The target is the (S)-ureidoglycine aminohydrolase cupin domain-containing protein from Tuber.

Target sequence: MYQDSSHRRPRKPDYTTQDYELRCPKSKDPRKMTLPAITQELDRKGEATNILECWEIDNVVPAVEGVEGASLVGWGAFDAAYQYDFHEGFFMPPHPAPEPSLVLMSAGVGLITVPSGEVLRLGPGDTFFSVGTDGWQTAWWSESTRVTDFYFKDGKIPNHEAVQKMTHQK

Starting minibinder sequence: VTEEEYQEFKRQFEENGNSATFSDPSDENAAKMYAALIRVLKAKLGREEVHQKLAQVEWEYDEAEESFTISVN

A model of the two together, with the target as the first chain:
Amino acid sequence: MYQDSSHRRPRKPDYTTQDYELRCPKSKDPRKMTLPAITQELDRKGEATNILECWEIDNVVPAVEGVEGASLVGWGAFDAAYQYDFHEGFFMPPHPAPEPSLVLMSAGVGLITVPSGEVLRLGPGDTFFSVGTDGWQTAWWSESTRVTDFYFKDGKIPNHEAVQKMTHQK
Amino acid sequence: VTEEEYQEFKRQFEENGNSATFSDPSDENAAKMYAALIRVLKAKLGREEVHQKLAQVEWEYDEAEESFTISVN
Repeated sequence: MYQDSSHRRPRKPDYTTQDYELRCPKSKDPRKMTLPAITQELDRKGEATNILECWEIDNVVPAVEGVEGASLVGWGAFDAAYQYDFHEGFFMPPHPAPEPSLVLMSAGVGLITVPSGEVLRLGPGDTFFSVGTDGWQTAWWSESTRVTDFYFKDGKIPNHEAVQKMTHQK
Repeated sequence: VTEEEYQEFKRQFEENGNSATFSDPSDENAAKMYAALIRVLKAKLGREEVHQKLAQVEWEYDEAEESFTISVN
């Protein structure tokens, strides 16, 4: 046995290739945007399994009429928001999303893995949907990570379309 | 998580001082137990308190016994 079975602060997951990293294409339509989403589908047994998708949102409008340099996205309503500050590296074992949320990374590095082995890598300024409430993911957060979860009122997620993920490049 | 799995988790968790131990250390079972924990907490606590408790979750693997334990302080 090579490992302490009581370890409470596990190491950063060993992630040695980018072949599993999610990559989302930029939308070609300036009135749309694409964000990563942790969502779910049914597996071969008919059970929910969390997956990574790229979601296209077509709710991008000019923020000010006549001003081309600013845009606005309406996310709908949130009814709770919680900010997490991880002062040390923090690993979350397999868990579902507790509720559907939009997540904003303010600082740090995050790695989220779903059952297929695909990885969502996160840094400051990244935003993603976390809506896989019936499957699972793992998450690793670096020292000095700040994450804010914005929970959708009544679980109401913005309209979106899943778009084809980009083929991973060498 | 089935209702039977949830009730067994709840029974252990409440009897063992907010802790439960299970003999299947697989990722799928860990996820089921985490989901059961979320359900137990939501039944007892307000929304903010649930998220505070989830930030305090601890887990331990015992390779010799092939088990894992999940707990909340």

All structures and binding outcomes here are computer predictions, not laboratory measurements.

The first variant changed the binder's A to V at position 31 and D to S at position 62, and was predicted to bind far more weakly than the starting design, which remained the reference. A31, in the binder's second helix, had rested against the target's P94 and W136, while D62, in its second strand, had only grazed target S5. The variant could not be placed reliably on the target. Valine branches close to the backbone and may have crowded the site, although the two changes were not tested separately.

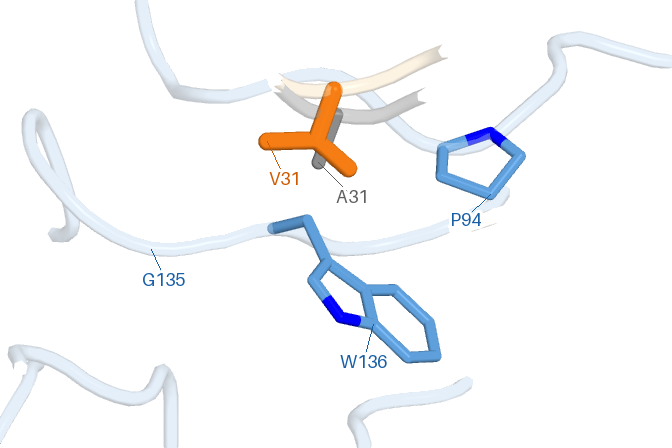
The A to V change at position 31 near target P94, G135 and W136, with the old side chain gray, the new one orange and target residues blue. Throughout, dashed lines are the polar contacts of just the one model drawn; the text goes by what most predictions agree on, which may be fewer bonds.

Changing D to F at position 27 and E to N at position 63 was predicted to weaken binding. Binder D27 had lain against the same target pair, P94 and W136, whereas the loop residue E63 had merely brushed target S5. An aromatic ring might seem a natural partner for proline and tryptophan, but no dependable complex emerged to show such a contact.

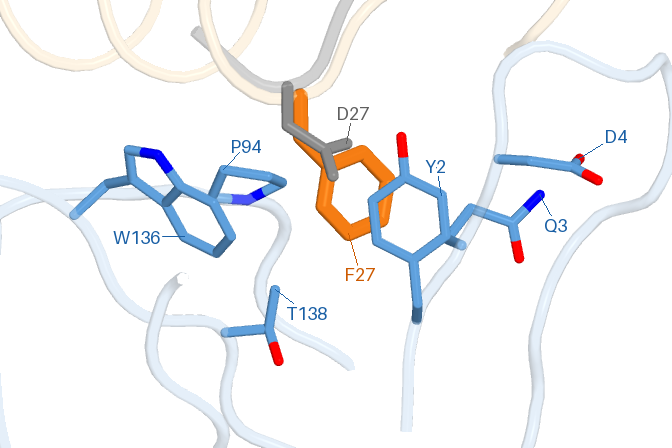
The D to F change at position 27, with target P94, W136 and T138.

With K to R at position 42 and E to R at position 60, predicted binding was essentially unchanged. Binder R42 kept the lysine's hydrogen bond to the backbone of target P98 and added a salt bridge to target E99, while R60 lost the glutamate's contact with target S6. The gain and loss may have cancelled, or neither may have mattered much, as exposed salt bridges often contribute little. Neither change was kept.

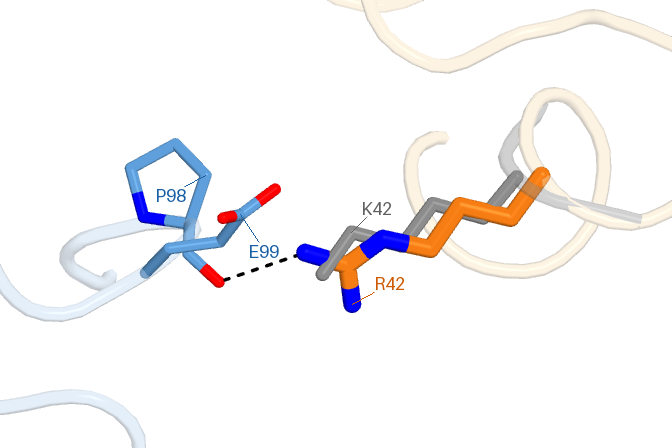
The K to R change at position 42 beside target P98 and E99.

A variant with A to E at position 31 and E to L at position 60 was expected to bind much worse. The binder's alanine had touched target P94 and W136, and its E60 had touched target S6, but the new arrangement was too uncertain to read. Pressing a charged carboxylate against two largely nonpolar rings would cost it its contact with water, which is one plausible explanation.

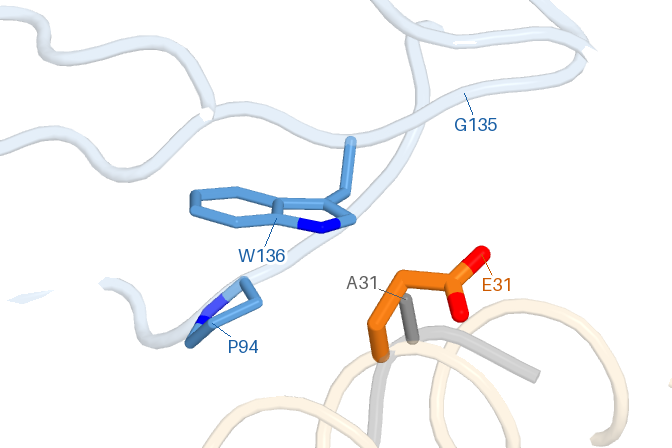
The A to E change at position 31, with target P94, G135 and W136.

The pair A to L at position 31 and E to L at position 63 was also predicted to weaken binding greatly, again without a trustworthy complex. Leucine is uncharged and well suited to helices, so neither charge nor helix preference could explain every result at binder position 31. Since E63 had hardly touched the target, a poor fit against target P94 and W136 seemed the likelier cause.

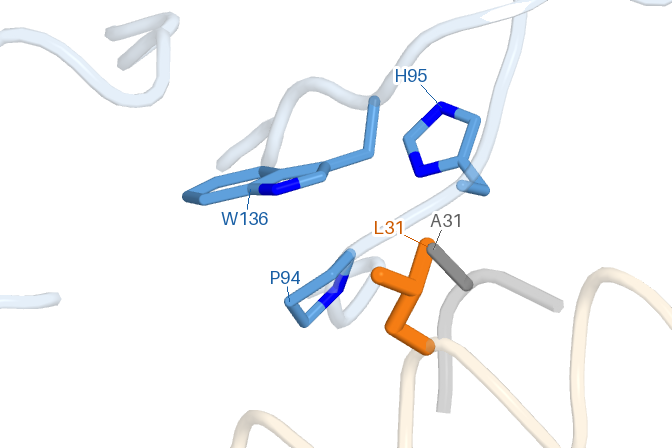
The A to L change at position 31 near target P94, H95 and W136.

Next came R to V at position 47 and L to A at position 54, which together were expected to hurt severely. Both lay in the binder's third helix. R47 had formed salt bridges with target D79 and E99 and leaned on target A80, and L54 had covered target P98. The changes removed a charge partner for two acids and shortened a hydrophobic side chain, and either could account for the model finding no convincing way to dock the binder.

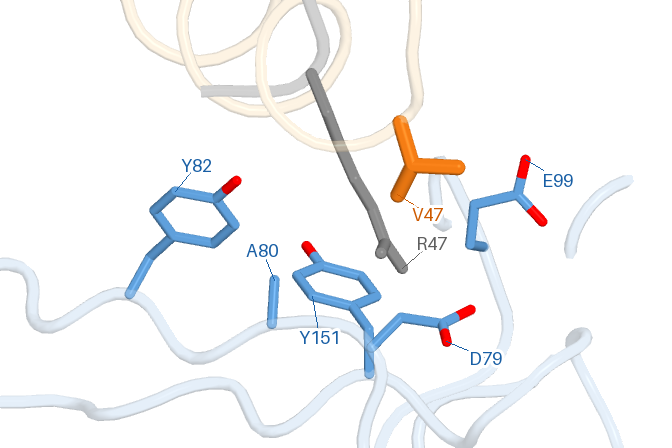
The R to V change at position 47 among target D79, A80, Y82, E99 and Y151.

D to N at position 62, combined with E to I at position 63, made no real difference by the score and was not adopted. Both original binder residues had grazed target S5. Afterwards N62 brushed target S6 and I63 had no stable partner, suggesting that these two acids contributed little at the edge of the interface.

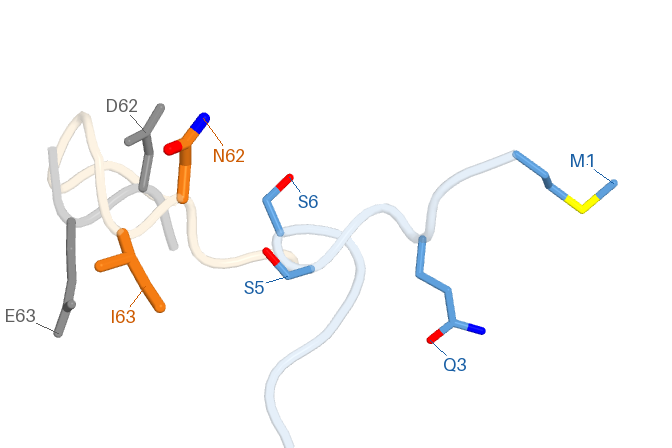
The D to N change at position 62 and E to I change at position 63 near target M1, Q3, S5 and S6.

The variant carrying D to N at position 27 and Y to L at position 34 was predicted to bind worse. Binder Y34 had spread across P93, H95 and P96 in the target's proline-rich loop, and D27 had met target P94 and W136. Tyrosine offers proline a flat aromatic face that leucine lacks. That loss may have mattered, but with no reliable structure and the charge at position 27 also gone, the cause stayed open.

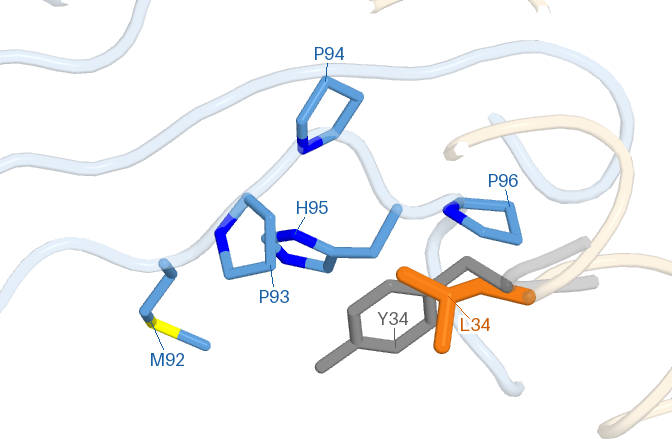
The Y to L change at position 34 along target residues M92 to P96.

Weaker binding was likewise predicted for E to L at position 28 with E to R at position 60. Binder position 28 lost its faint contact with target W136, and position 60 traded its contact with target S6 for glancing ones with Q3 and R8. R60 had been tolerated earlier alongside R42, which cast some suspicion on L28, but such small contact differences did not explain the result.

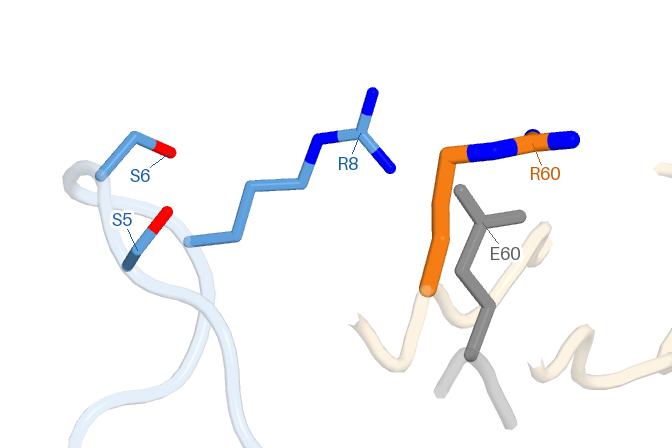
The E to R change at position 60, with target S5, S6 and R8.

Replacing E with V at position 48 and D with Q at position 62 gave a variant that was inferior by the score. Binder E48 had lain against Y82 on a target strand, which the shorter valine scarcely reached, and Q62 lost the light touch on target S5. Glutamate's methylene groups can cover an aromatic ring, so reach may have counted for more here than hydrophobicity.

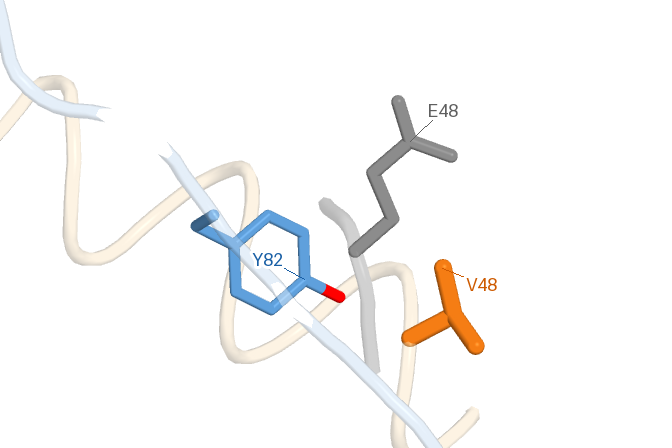
The E to V change at position 48 beside target Y82.

H to S at position 51 and A to W at position 64 were together predicted to weaken binding sharply. Binder H51, in the third helix, had contacted target Y82, P98 and Y151, whereas the loop residue A64 had no regular partner. The resulting complex was too uncertain to interpret. Serine probably could not fill the space among those rings, though the added tryptophan may also have interfered.

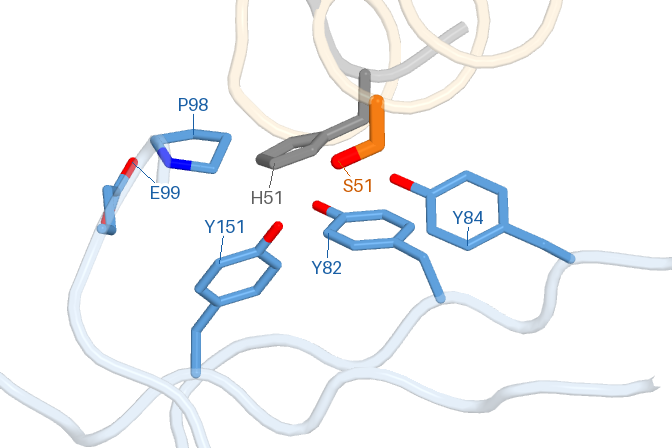
The H to S change at position 51 amid target Y82, Y84, P98, E99 and Y151.

A to W at position 31, made with A to V at position 55, was expected to hurt. This time the binder stayed docked: W31 lay against target P94, G135 and W136, and V55 pressed on target Y84, which alanine had only grazed. However, binder D27 lost its contact with target W136, perhaps displaced by the indole. The drop was smaller than in the earlier variants at position 31, so side-chain size alone did not set the penalty.

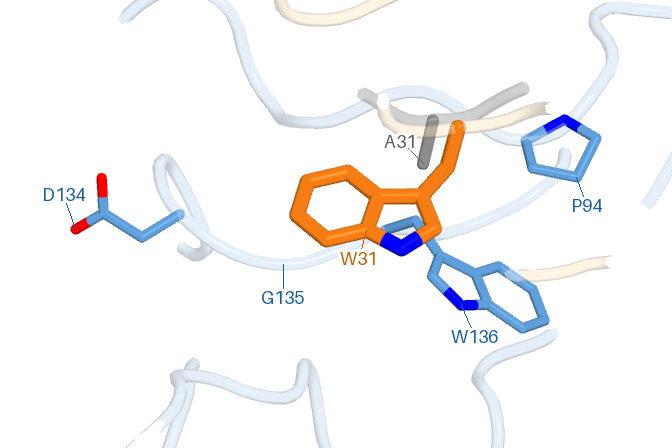
The A to W change at position 31, with target P94, D134, G135 and W136.

The combination of K to F at position 42 and D to N at position 62 was predicted to bind more tightly and became the reference. Binder F42 gave up the hydrogen bond to the backbone of target P98 and instead rested on target E99. N62 had no lasting contact, but neighbouring binder Y61 gained one with target R9. Because N62 had appeared in a neutral variant, the phenylalanine was the likelier contributor, possibly by covering the nonpolar part of E99, although it was never tested alone.

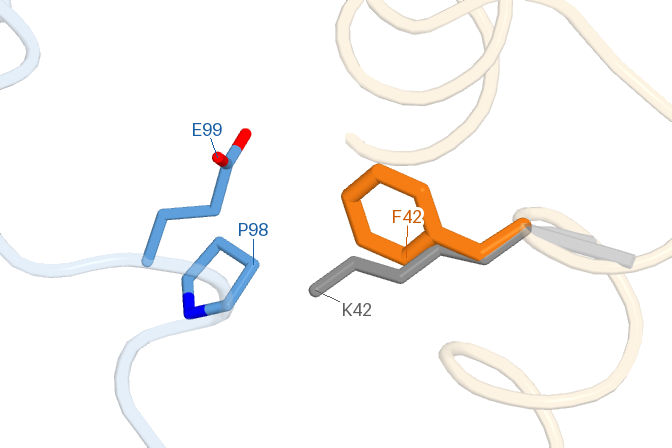
The K to F change at position 42 beside target P98 and E99.

Against this new reference, D to K at position 27 plus W to Y at position 59 was predicted to bind worse. W59, on the binder's second strand, had contacted target R8, F91 and P93; tyrosine kept only P93 and picked up Y2. Binder K27 still met target P94 and W136 and added a backbone hydrogen bond to target Y2. The binder shifted, however, with its A30 reaching target Y2 while its A35 and Y61 lost target P96 and R9. The smaller ring may have anchored the strand less well.

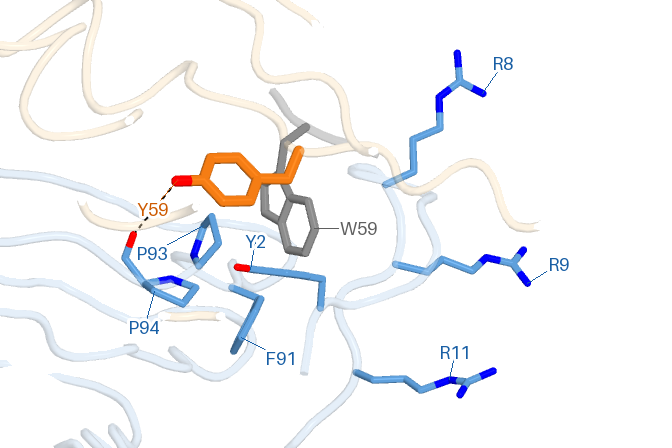
The W to Y change at position 59, with target Y2, R8, F91 and P93.

A large loss of binding was predicted for A to T at position 31 with I to N at position 38, and no credible complex was obtained. Binder I38 had covered target P96 and P98, a nonpolar surface that offers asparagine little to hydrogen-bond with. Threonine, branched like valine, may also have fitted badly where alanine had met target P94 and W136.

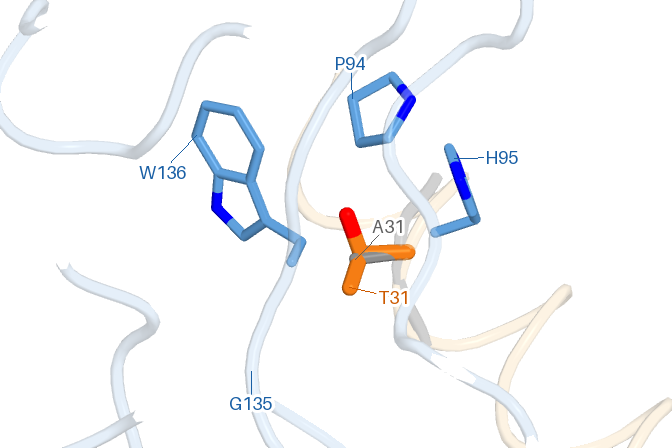
The A to T change at position 31 near target P94, H95, G135 and W136.

Changing A to G at position 31 and E to Q at position 63 was predicted to strengthen binding greatly, and both were carried into the reference. Where alanine had pressed on target P94 and W136, binder G31 lightly touched P94, H95, P96 and W136. Position 63 had no consistent contact before or after, which pointed to the glycine without excluding an effect of the lost charge. Glycine usually destabilizes a helix, but here removing the methyl group may have let the helix settle more comfortably against the target loop.

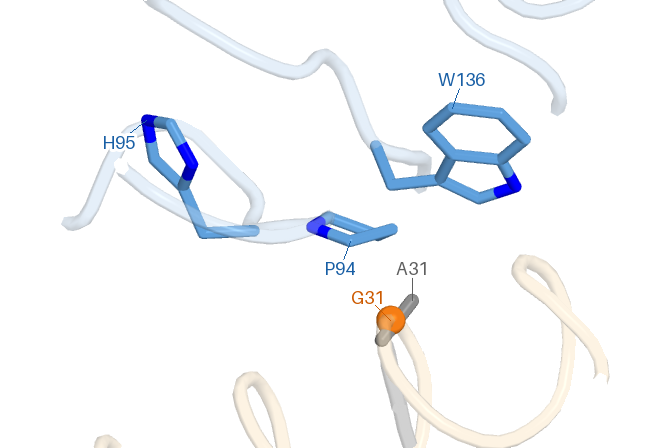
The A to G change at position 31, with target P94, H95 and W136.

D to M at position 27 together with Y to M at position 34 was predicted to bind far more weakly, so the reference stood. Binder M27 retained target P94 and W136, but M34 reached only H95 and P96, where tyrosine had spanned P93 through P96. The binder moved, its W59 and F68 lost target F91 and P93 respectively, and its E28 came close to the like-charged target E47. As with leucine earlier, a non-aromatic residue at position 34 seemed a poor match for this loop, though both variants had also changed D27.

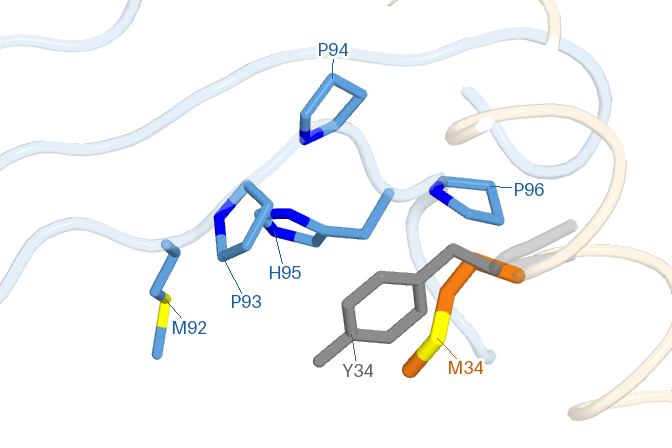
The Y to M change at position 34 along target residues M92 to P96.

The best design overall carried A to G at position 31, K to F at position 42, D to N at position 62 and E to Q at position 63. It was predicted to bind far better than the start, with a confidently modelled interface.

Final sequence: VTEEEYQEFKRQFEENGNSATFSDPSDENAGKMYAALIRVLFAKLGREEVHQKLAQVEWEYNQAEESFTISVN

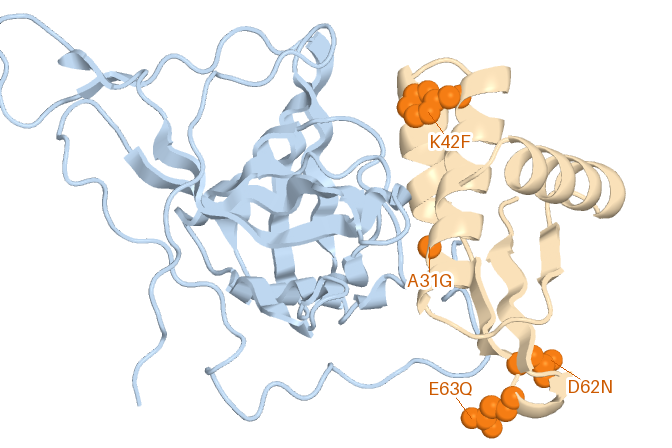
The whole final complex, with the target pale blue, the binder pale orange and the side chains that differ from the start as orange spheres.

The predictions favored a binder fitted closely around the target's proline-rich loop from P93 to E99, with the caveat that every change was tested in a pair. On the binder's second helix, they favored glycine at position 31 facing target P94 and W136, tyrosine at 34 along the loop, nonpolar isoleucine at 38 over P96 and P98, and phenylalanine at 42 against E99. Aspartate at 27 was never bettered.

On the third helix, the preferred set was arginine at 47 for target D79 and E99, a side chain as long as glutamate at 48 to reach Y82, and leucine at 54 over P98. Histidine at 51 sat among target Y82, P98 and Y151 and finally also hydrogen-bonded to E99. From the binder's strands, W59 covered target P10, F91 and P93, and F68 joined it on P93, while positions 60, 62 and 63 appeared peripheral.

The predictions argued against anything larger than alanine at position 31, against giving up the broad rings at 34 and 59, and against shortening the side chains at 47, 48, 51 and 54 or making 38 polar. An added salt bridge or hydrogen bond did not by itself ensure better predicted binding.